Designing a minibinder against HypA

The surface this binder covers on HypA, a hydrogenase maturation factor from an unclassified Nitrospinota bacterium, is formed by the start of the chain and two helical stretches. It offers leucines, a phenylalanine and a cysteine, along with polar and acidic side chains. The binder, 81 residues long, meets it with its first and third helices.

Target sequence: MHELSIVQNILEIAESEARKNNAAKIIKVWLKIGEMSGVVADSITFCFEALKSNTIARDAELLIDHVPLTGRCKNCGNNFQISNYIFKCNTCNNTDIEIISGRELFVDELEVE

Starting binder sequence: HMTRAEEERKQRIIVNALRQKIRKVFRAGGFKEPEKEALRQLNKIAKEPDYAKFMSLAQDLVTYVMPVLKNGEAEFVPSNQ

A model of the two together, with the target as the first chain:
């Protein structure tokens, strides 16, 4: 997935939502970006800062909540942060792991005026 | 569904936006030669008549810029064949 296209879409969605609420300006955009989302947060920030200038978000601050990759062992029930993409329970070493978080990529909240 | 005119307008806006951002970021870091290369590549990409291919090439340029800012050098490699 391409960060440039993602940001273009984010800005289009954000403007549509802001205008539906009769807002003239977007001042903050909160994104959730998971560790395993497939995007590079620095590239998202670069694209946002470039593309926002031609939108009602031109003065908006982008705030990124980085969501860690976490899993739950289906064998023993342990919840843990998955490090280095090693899908192995850190308690029982079983590899049957359910991903709980880390795939997120969405606009969480807008602040408008 | 965008018309060809809408695609051309969006492409010009994206090119101008990326040009300004590249200049700002590389100027702040003092990366004169990498800035020249990035802008040269952007000018080539701006001439692409197919909007979908333009977007892919523009993303490749964004991907190129990030390592250059961190590590000083990277080779520009377009993602399409």
């Amino acid at each position: 997935m391409h960060e440039l296209s993602i940001v273009q879409n984010i800005l289009e969605i954000a403007e549509s939502e802001a205008r539906k609420n009769n807002a003239a300006k977007i001042i903050k955009v909160w994104l959730k970006i998971g560790e395993m989302s497939g995007v590079v947060a620095d590239s998202i920030t670069f694209c946002f800062e470039a593309l926002k200038s031609n939108t009602i978000a031109r003065d908006a601050e982008l705030l990124i909540d980085h969501v860690p990759l976490t899993g739950r062992c289906k064998n023993c029930g342990n919840n843990f942060q998955i490090s280095n993409y090693i899908f192995k329970c850190n308690t029982c070493n079983n590899t049957d792991i359910e991903i709980i978080s880390g795939r997120e990529l969405f606009v969480d909240e807008l602040e408008v005026e | 569904h965008m018309t060809r005119a809408e695609e051309e307008r969006k492409q010009r806006i994206i090119v101008n936006a990326l040009r300004q951002k590249i200049r700002k970021v590389f100027r702040a870091g003092g990366f004169k030669e990498p800035e020249k290369e990035a802008l040269r590549q952007l000018n080539k990409i701006a001439k692409e008549p197919d909007y979908a291919k333009f977007m892919s090439l523009a993303q490749d340029l964004v991907t190129y810029v990030m390592p250059v800012l961190k590590n000083g050098e990277a080779e520009f490699v377009p993602s399409n064949q």

All structures and outcomes here are computed, and none is measured by experiment. Each variant adds a binder mutation to the current lead, the best design so far.

Problem. K21, in the binder's first helix, rests against target F46, E49 and A50. Does K21→Q give better predicted affinity than the starting design has?

Solution. Yes, far better predicted affinity, and this variant becomes the current lead. Glutamine keeps those neighbours and adds a hydrogen bond to the backbone of target F46. Binder V25 now reaches target F46, and binder M55 reaches target S5. The shorter, neutral amide may let the helices seat more closely.

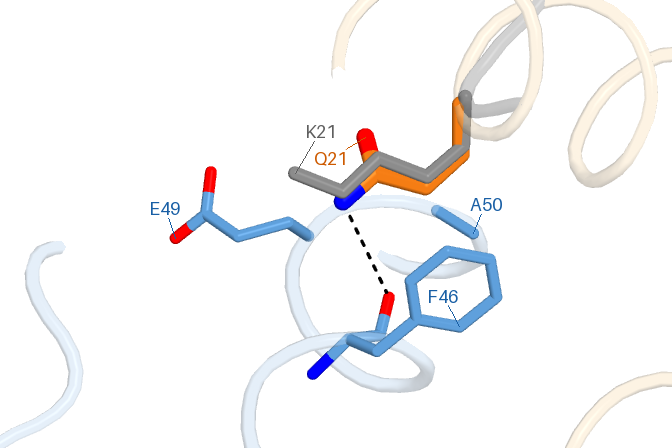
K21→Q beside target F46, E49 and A50, with the old side chain gray, the new one orange and target residues blue. In every panel, a dashed line is a polar contact in that particular model; the discussion ignores those that don't recur across predictions.

Problem. Binder A17, a turn earlier, touches target A50 and L51. Which direction does predicted affinity move with A17→Y?

Solution. Steeply downward, so alanine stays. No reliable bound arrangement emerges, leaving no new contacts to interpret. A rigid aromatic ring may be too bulky this close to the target helix.

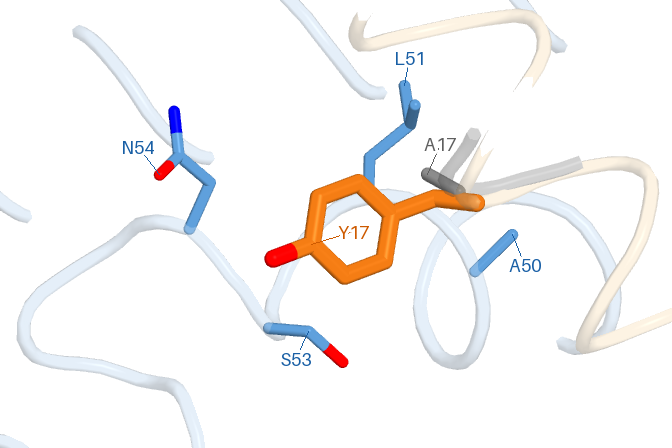
A17→Y with target A50, L51, S53 and N54.

Problem. V25, in the binder's first helix, lies against target F46. Evaluate V25→T against the current lead.

Solution. It probably matches the lead, which keeps valine. Threonine still touches target F46, and its similar branched shape seems enough to preserve the fit despite the polar hydroxyl.

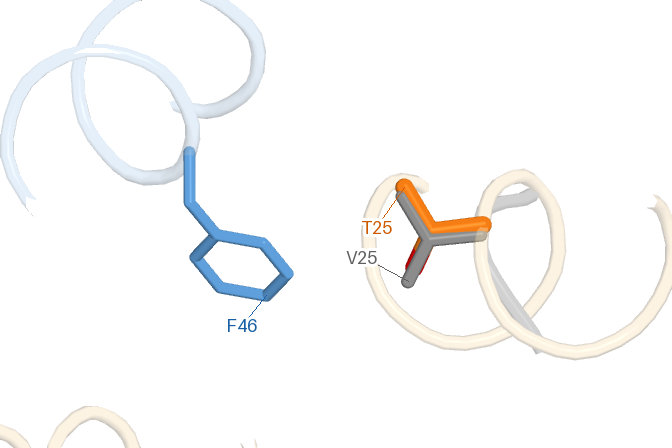
V25→T with target F46.

Problem. Return to binder A17 and its contacts, target A50 and L51. What happens to binding with A17→E?

Solution. Binding probably stays level, and the mutation is not kept. Glutamate holds both contacts and hydrogen-bonds to target N54, while binder M55 loses target S5. The new bond may only repay that loss or the cost of taking water from a carboxylate.

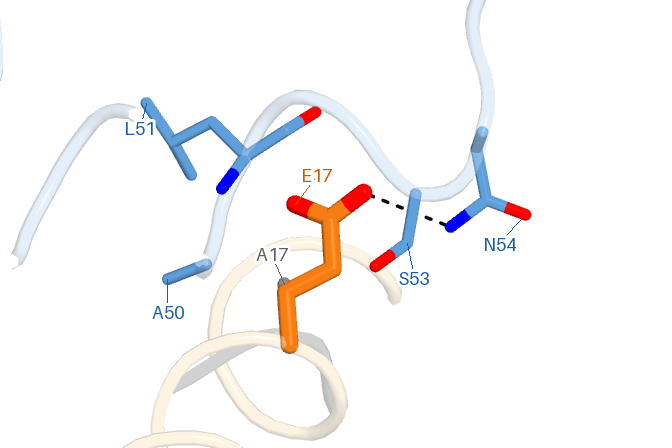
A17→E with target A50, L51, S53 and N54.

Problem. Q59, in the binder's third helix, touches target H2 and hydrogen-bonds to target E3 and to the backbone of E3 and L4. Does Q59→F give better predicted affinity than the current lead has?

Solution. No, far poorer predicted affinity, and glutamine stays. The binder cannot be placed with confidence. Phenylalanine's side chain cannot replace the amide's hydrogen bonds, so an anchor is presumably lost.

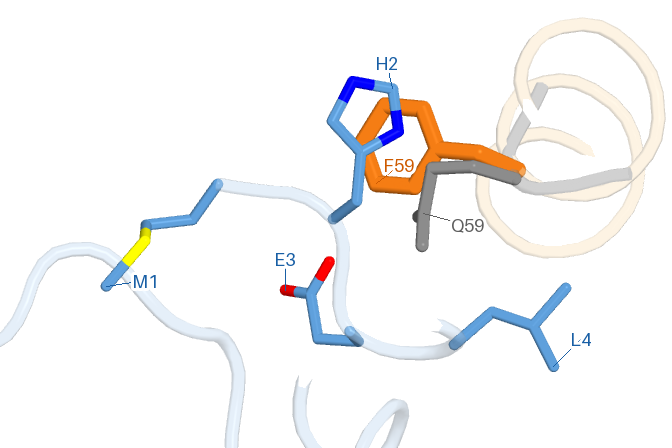
Q59→F with target M1, H2, E3 and L4.

Problem. Consider the same binder glutamine, bonded to target E3 and L4. Which direction does predicted affinity move with Q59→R?

Solution. Far downward, leaving the lead unchanged. Arginine leans on target L4 but makes none of the old hydrogen bonds. Binder I14 also loses target L51, and binder Y51 loses its hydrogen bond to target Q8. A positive charge near a glutamate sounds attractive, but both replacements suggest that this site depends on glutamine's length and its ability to donate and accept hydrogen bonds.

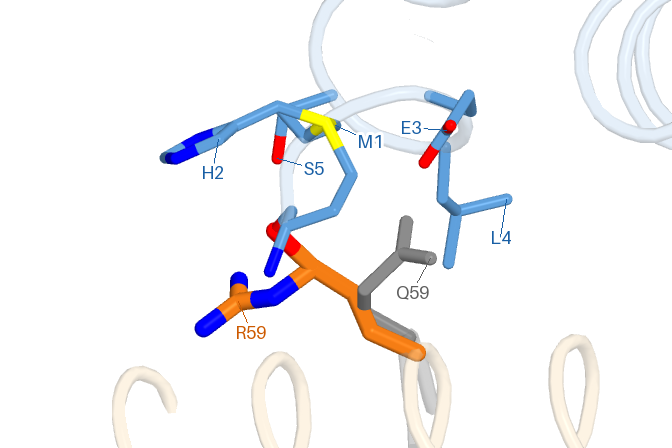
Q59→R with target M1, H2, E3, L4 and S5.

Problem. A58, in the binder's third helix, only grazes target L4. Evaluate A58→L against the current lead.

Solution. It probably underperforms the lead and is dropped. Leucine does settle against target L4, but binder Y51 loses its bond to target Q8 and binder M55 leaves target S5. The added bulk may push neighbouring contacts apart.

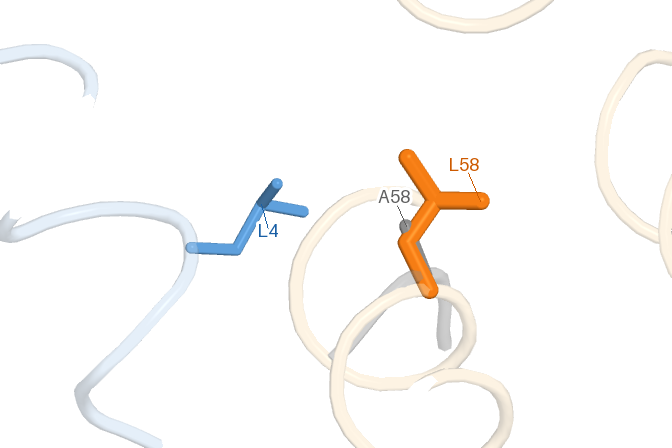
A58→L with target L4.

Problem. P67, in the binder's third helix, has no lasting contact with the target. What happens to binding with P67→D?

Solution. Binding probably improves, and the current lead now carries both K21→Q and P67→D. Aspartate has no lasting target contact either, so contacts do not explain the gain. Proline lacks the backbone hydrogen that helices use for bonding, and replacing it may steady this helix.

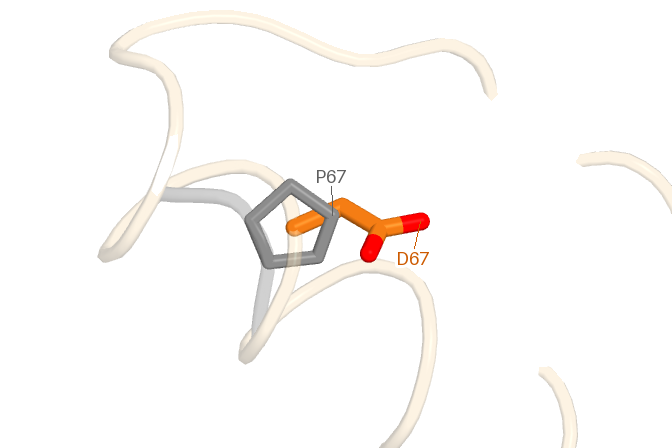
P67→D, with no target residue near enough to draw.

Problem. V62, in the binder's third helix, sits against target F46 and C47. Does V62→W give better predicted affinity than the new lead has?

Solution. No, predicted affinity is much poorer, and valine stays. The modelled complex has no dependable arrangement. Tryptophan is hydrophobic too, but likely far too large for the space valine fills.

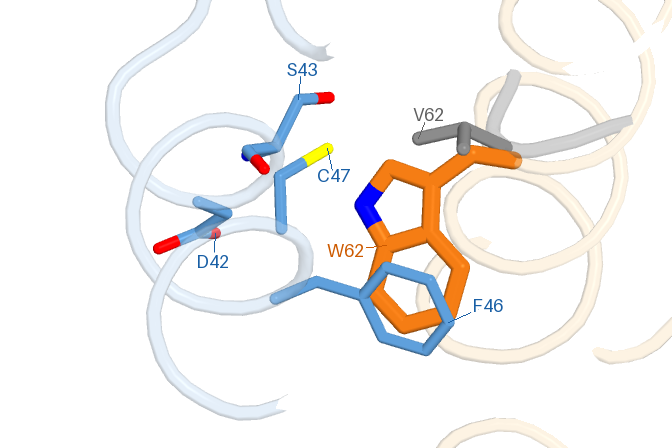
V62→W laid onto the earlier design's pose, with target D42, S43, F46 and C47.

Problem. F31 lies in a binder loop and makes no consistent target contact. Which direction does predicted affinity move with F31→Y?

Solution. Nowhere; it stays about put, and so does the lead. Tyrosine also fails to engage the target, so its hydroxyl presumably has little to influence.

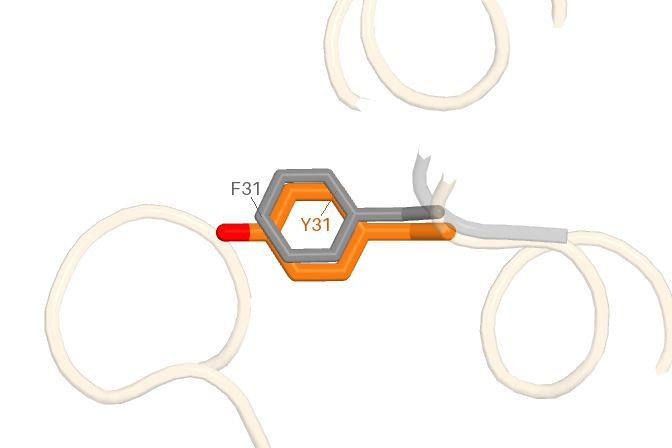
F31→Y, with no target residue near enough to draw.

Problem. In the current lead, binder A17 touches target A50. Evaluate how A17→L compares.

Solution. It probably matches the lead and is not adopted. Leucine meets target L51 instead of A50, apparently trading one hydrophobic contact for another of similar worth.

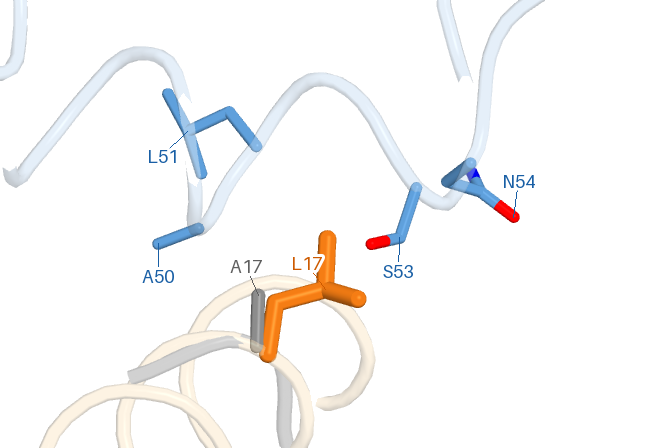
A17→L with target A50, L51, S53 and N54.

Problem. L18, in the binder's first helix, contacts target L4. What happens to binding with L18→Y?

Solution. Binding probably deteriorates sharply, so leucine stays. Yet tyrosine touches target L4, F46 and A50, binder I22 gains target F46, and binder V62 gains target S43, though binder Q59 loses target M1. The wider contact does not explain the fall. One possibility is that the hydroxyl is buried among nonpolar groups without a partner.

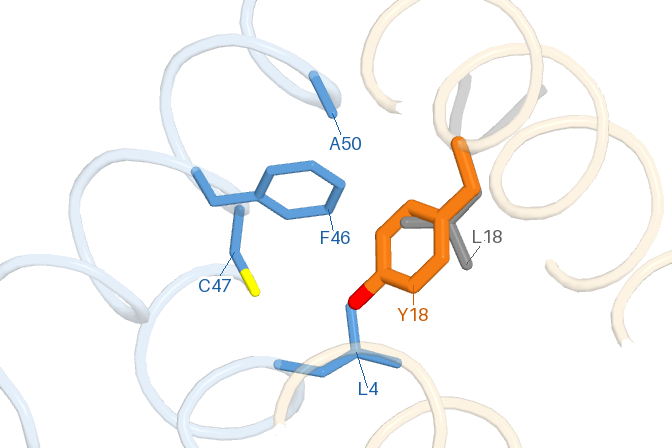
L18→Y with target L4, F46, C47 and A50.

Problem. Take binder L18 again, resting on target L4. Does L18→F give better predicted affinity than the current lead has?

Solution. No, about equal predicted affinity, and the lead stands. Like tyrosine, phenylalanine reaches target L4, F46 and A50, with binder V62 gaining target S43 and binder Q59 losing target M1. Since the two rings differ only by a hydroxyl, that group is the likely source of tyrosine's penalty, through polarity or crowding.

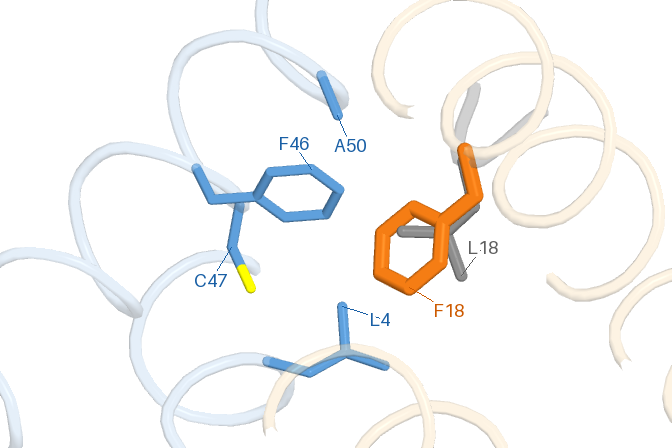
L18→F with target L4, F46, C47 and A50.

Problem. Binder A17 still presents its methyl group to target A50. Which direction does predicted affinity move with A17→D?

Solution. It hardly moves, and alanine is retained. Aspartate touches target A50 and L51 and hydrogen-bonds to target N54, as glutamate does. This position may be exposed enough to accept a charge, with a bond to the target worth little more than one to water.

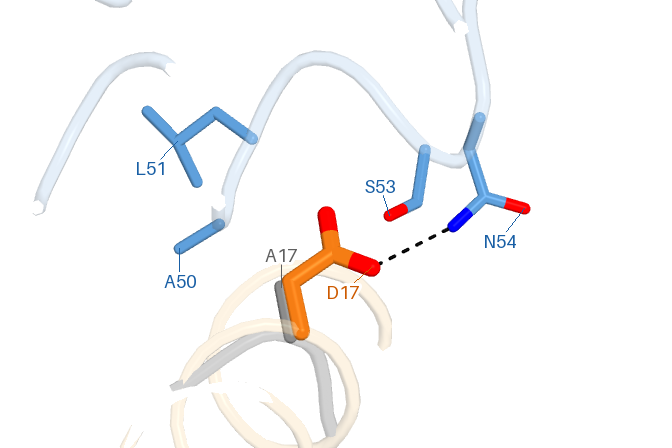
A17→D with target A50, L51, S53 and N54.

Problem. Binder V62 nestles against target F46 and C47. Evaluate V62→N against the current lead.

Solution. It probably underperforms by a wide margin and is set aside. No trustworthy placement of the binder results. Asparagine is near valine in size but polar, so together with tryptophan it suggests that this spot needs a side chain both compact and nonpolar.

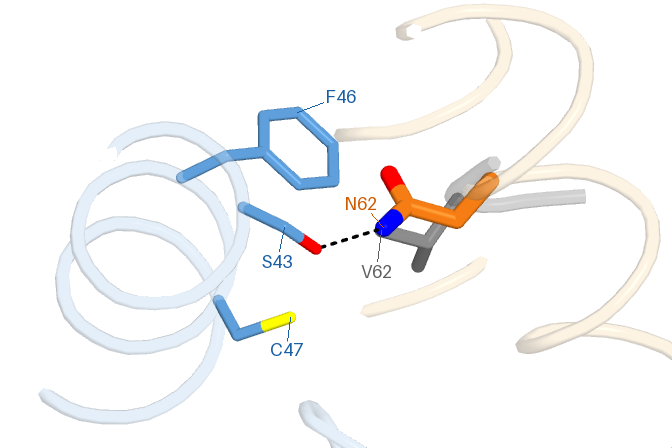
V62→N with target S43, F46 and C47.

Problem. M55, in the binder's third helix, lies across target L4 and S5. What happens to binding with M55→V?

Solution. Binding probably deteriorates, and methionine stays. Valine only brushes those residues, and binder L18 loses target L4. The short, branched side chain seems to lack the reach that flexible methionine supplies.

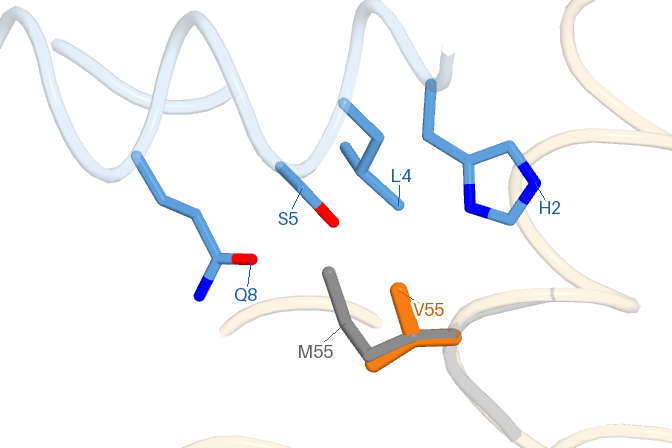
M55→V with target H2, L4, S5 and Q8.

Problem. M66, further along that binder helix, contacts target D42, S43 and F46. Does M66→T give better predicted affinity than the current lead has?

Solution. No, predicted affinity is about equal, and the lead is unchanged. Threonine gives up target D42, keeps S43 and F46, and adds a hydrogen bond to S43. Binder L18 shifts from target L4 to F46. The polar bond may offset the shorter reach.

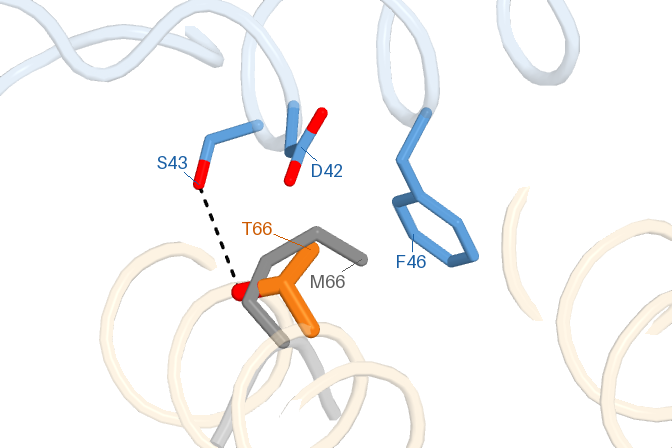
M66→T with target D42, S43 and F46.

The best design overall carries K21→Q and P67→D. It is predicted to bind far better than the starting design, and its interface is modelled with confidence.

Final binder sequence: HMTRAEEERKQRIIVNALRQQIRKVFRAGGFKEPEKEALRQLNKIAKEPDYAKFMSLAQDLVTYVMDVLKNGEAEFVPSNQ

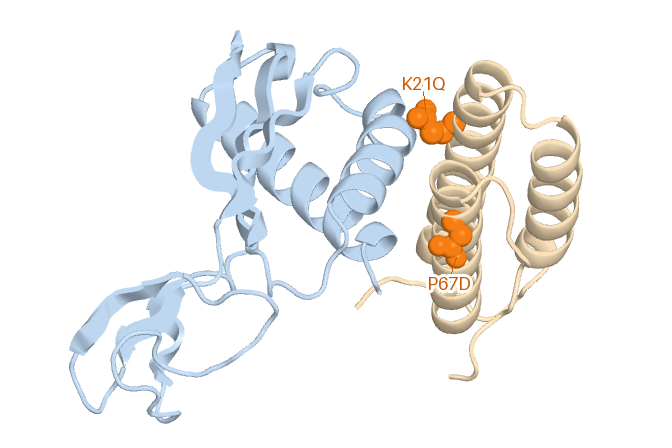
The whole final complex, with the target pale blue, the binder pale orange and the side chains from K21→Q and P67→D as orange spheres.

What, then, does this target want? The predictions favor glutamines at binder positions 21 and 59, where their amides bond to the target's backbone at F46 and at E3 and L4. They favor a compact, nonpolar side chain at binder position 62, against target F46 and C47, and methionine's reach at position 55, over target L4 and S5. Alanine does better than leucine at binder position 58, and aspartate better than proline at 67, despite making no lasting contact.

Binder V25, V65 and M66 complete the packing around target F46, with threonine tolerated at 25 or 66. Binder position 18 accepts leucine or phenylalanine, and 17 accepts alanine, leucine or either acid. The salt bridge from binder K10 to target E12, the contact of binder I13 with target N54 and the hydrogen bond from binder Y51 to target Q8 persist, though no variant tests them directly.

In the binder, the predictions argue against tyrosine at 17 or 18, a bulky or polar residue at 62, and exchanging the amide at 59 for a ring or a positive charge. Extra contacts alone are a poor guide: predicted binding appears to depend more on side chains that fit the available space and preserve the hydrogen bonds to the target's backbone.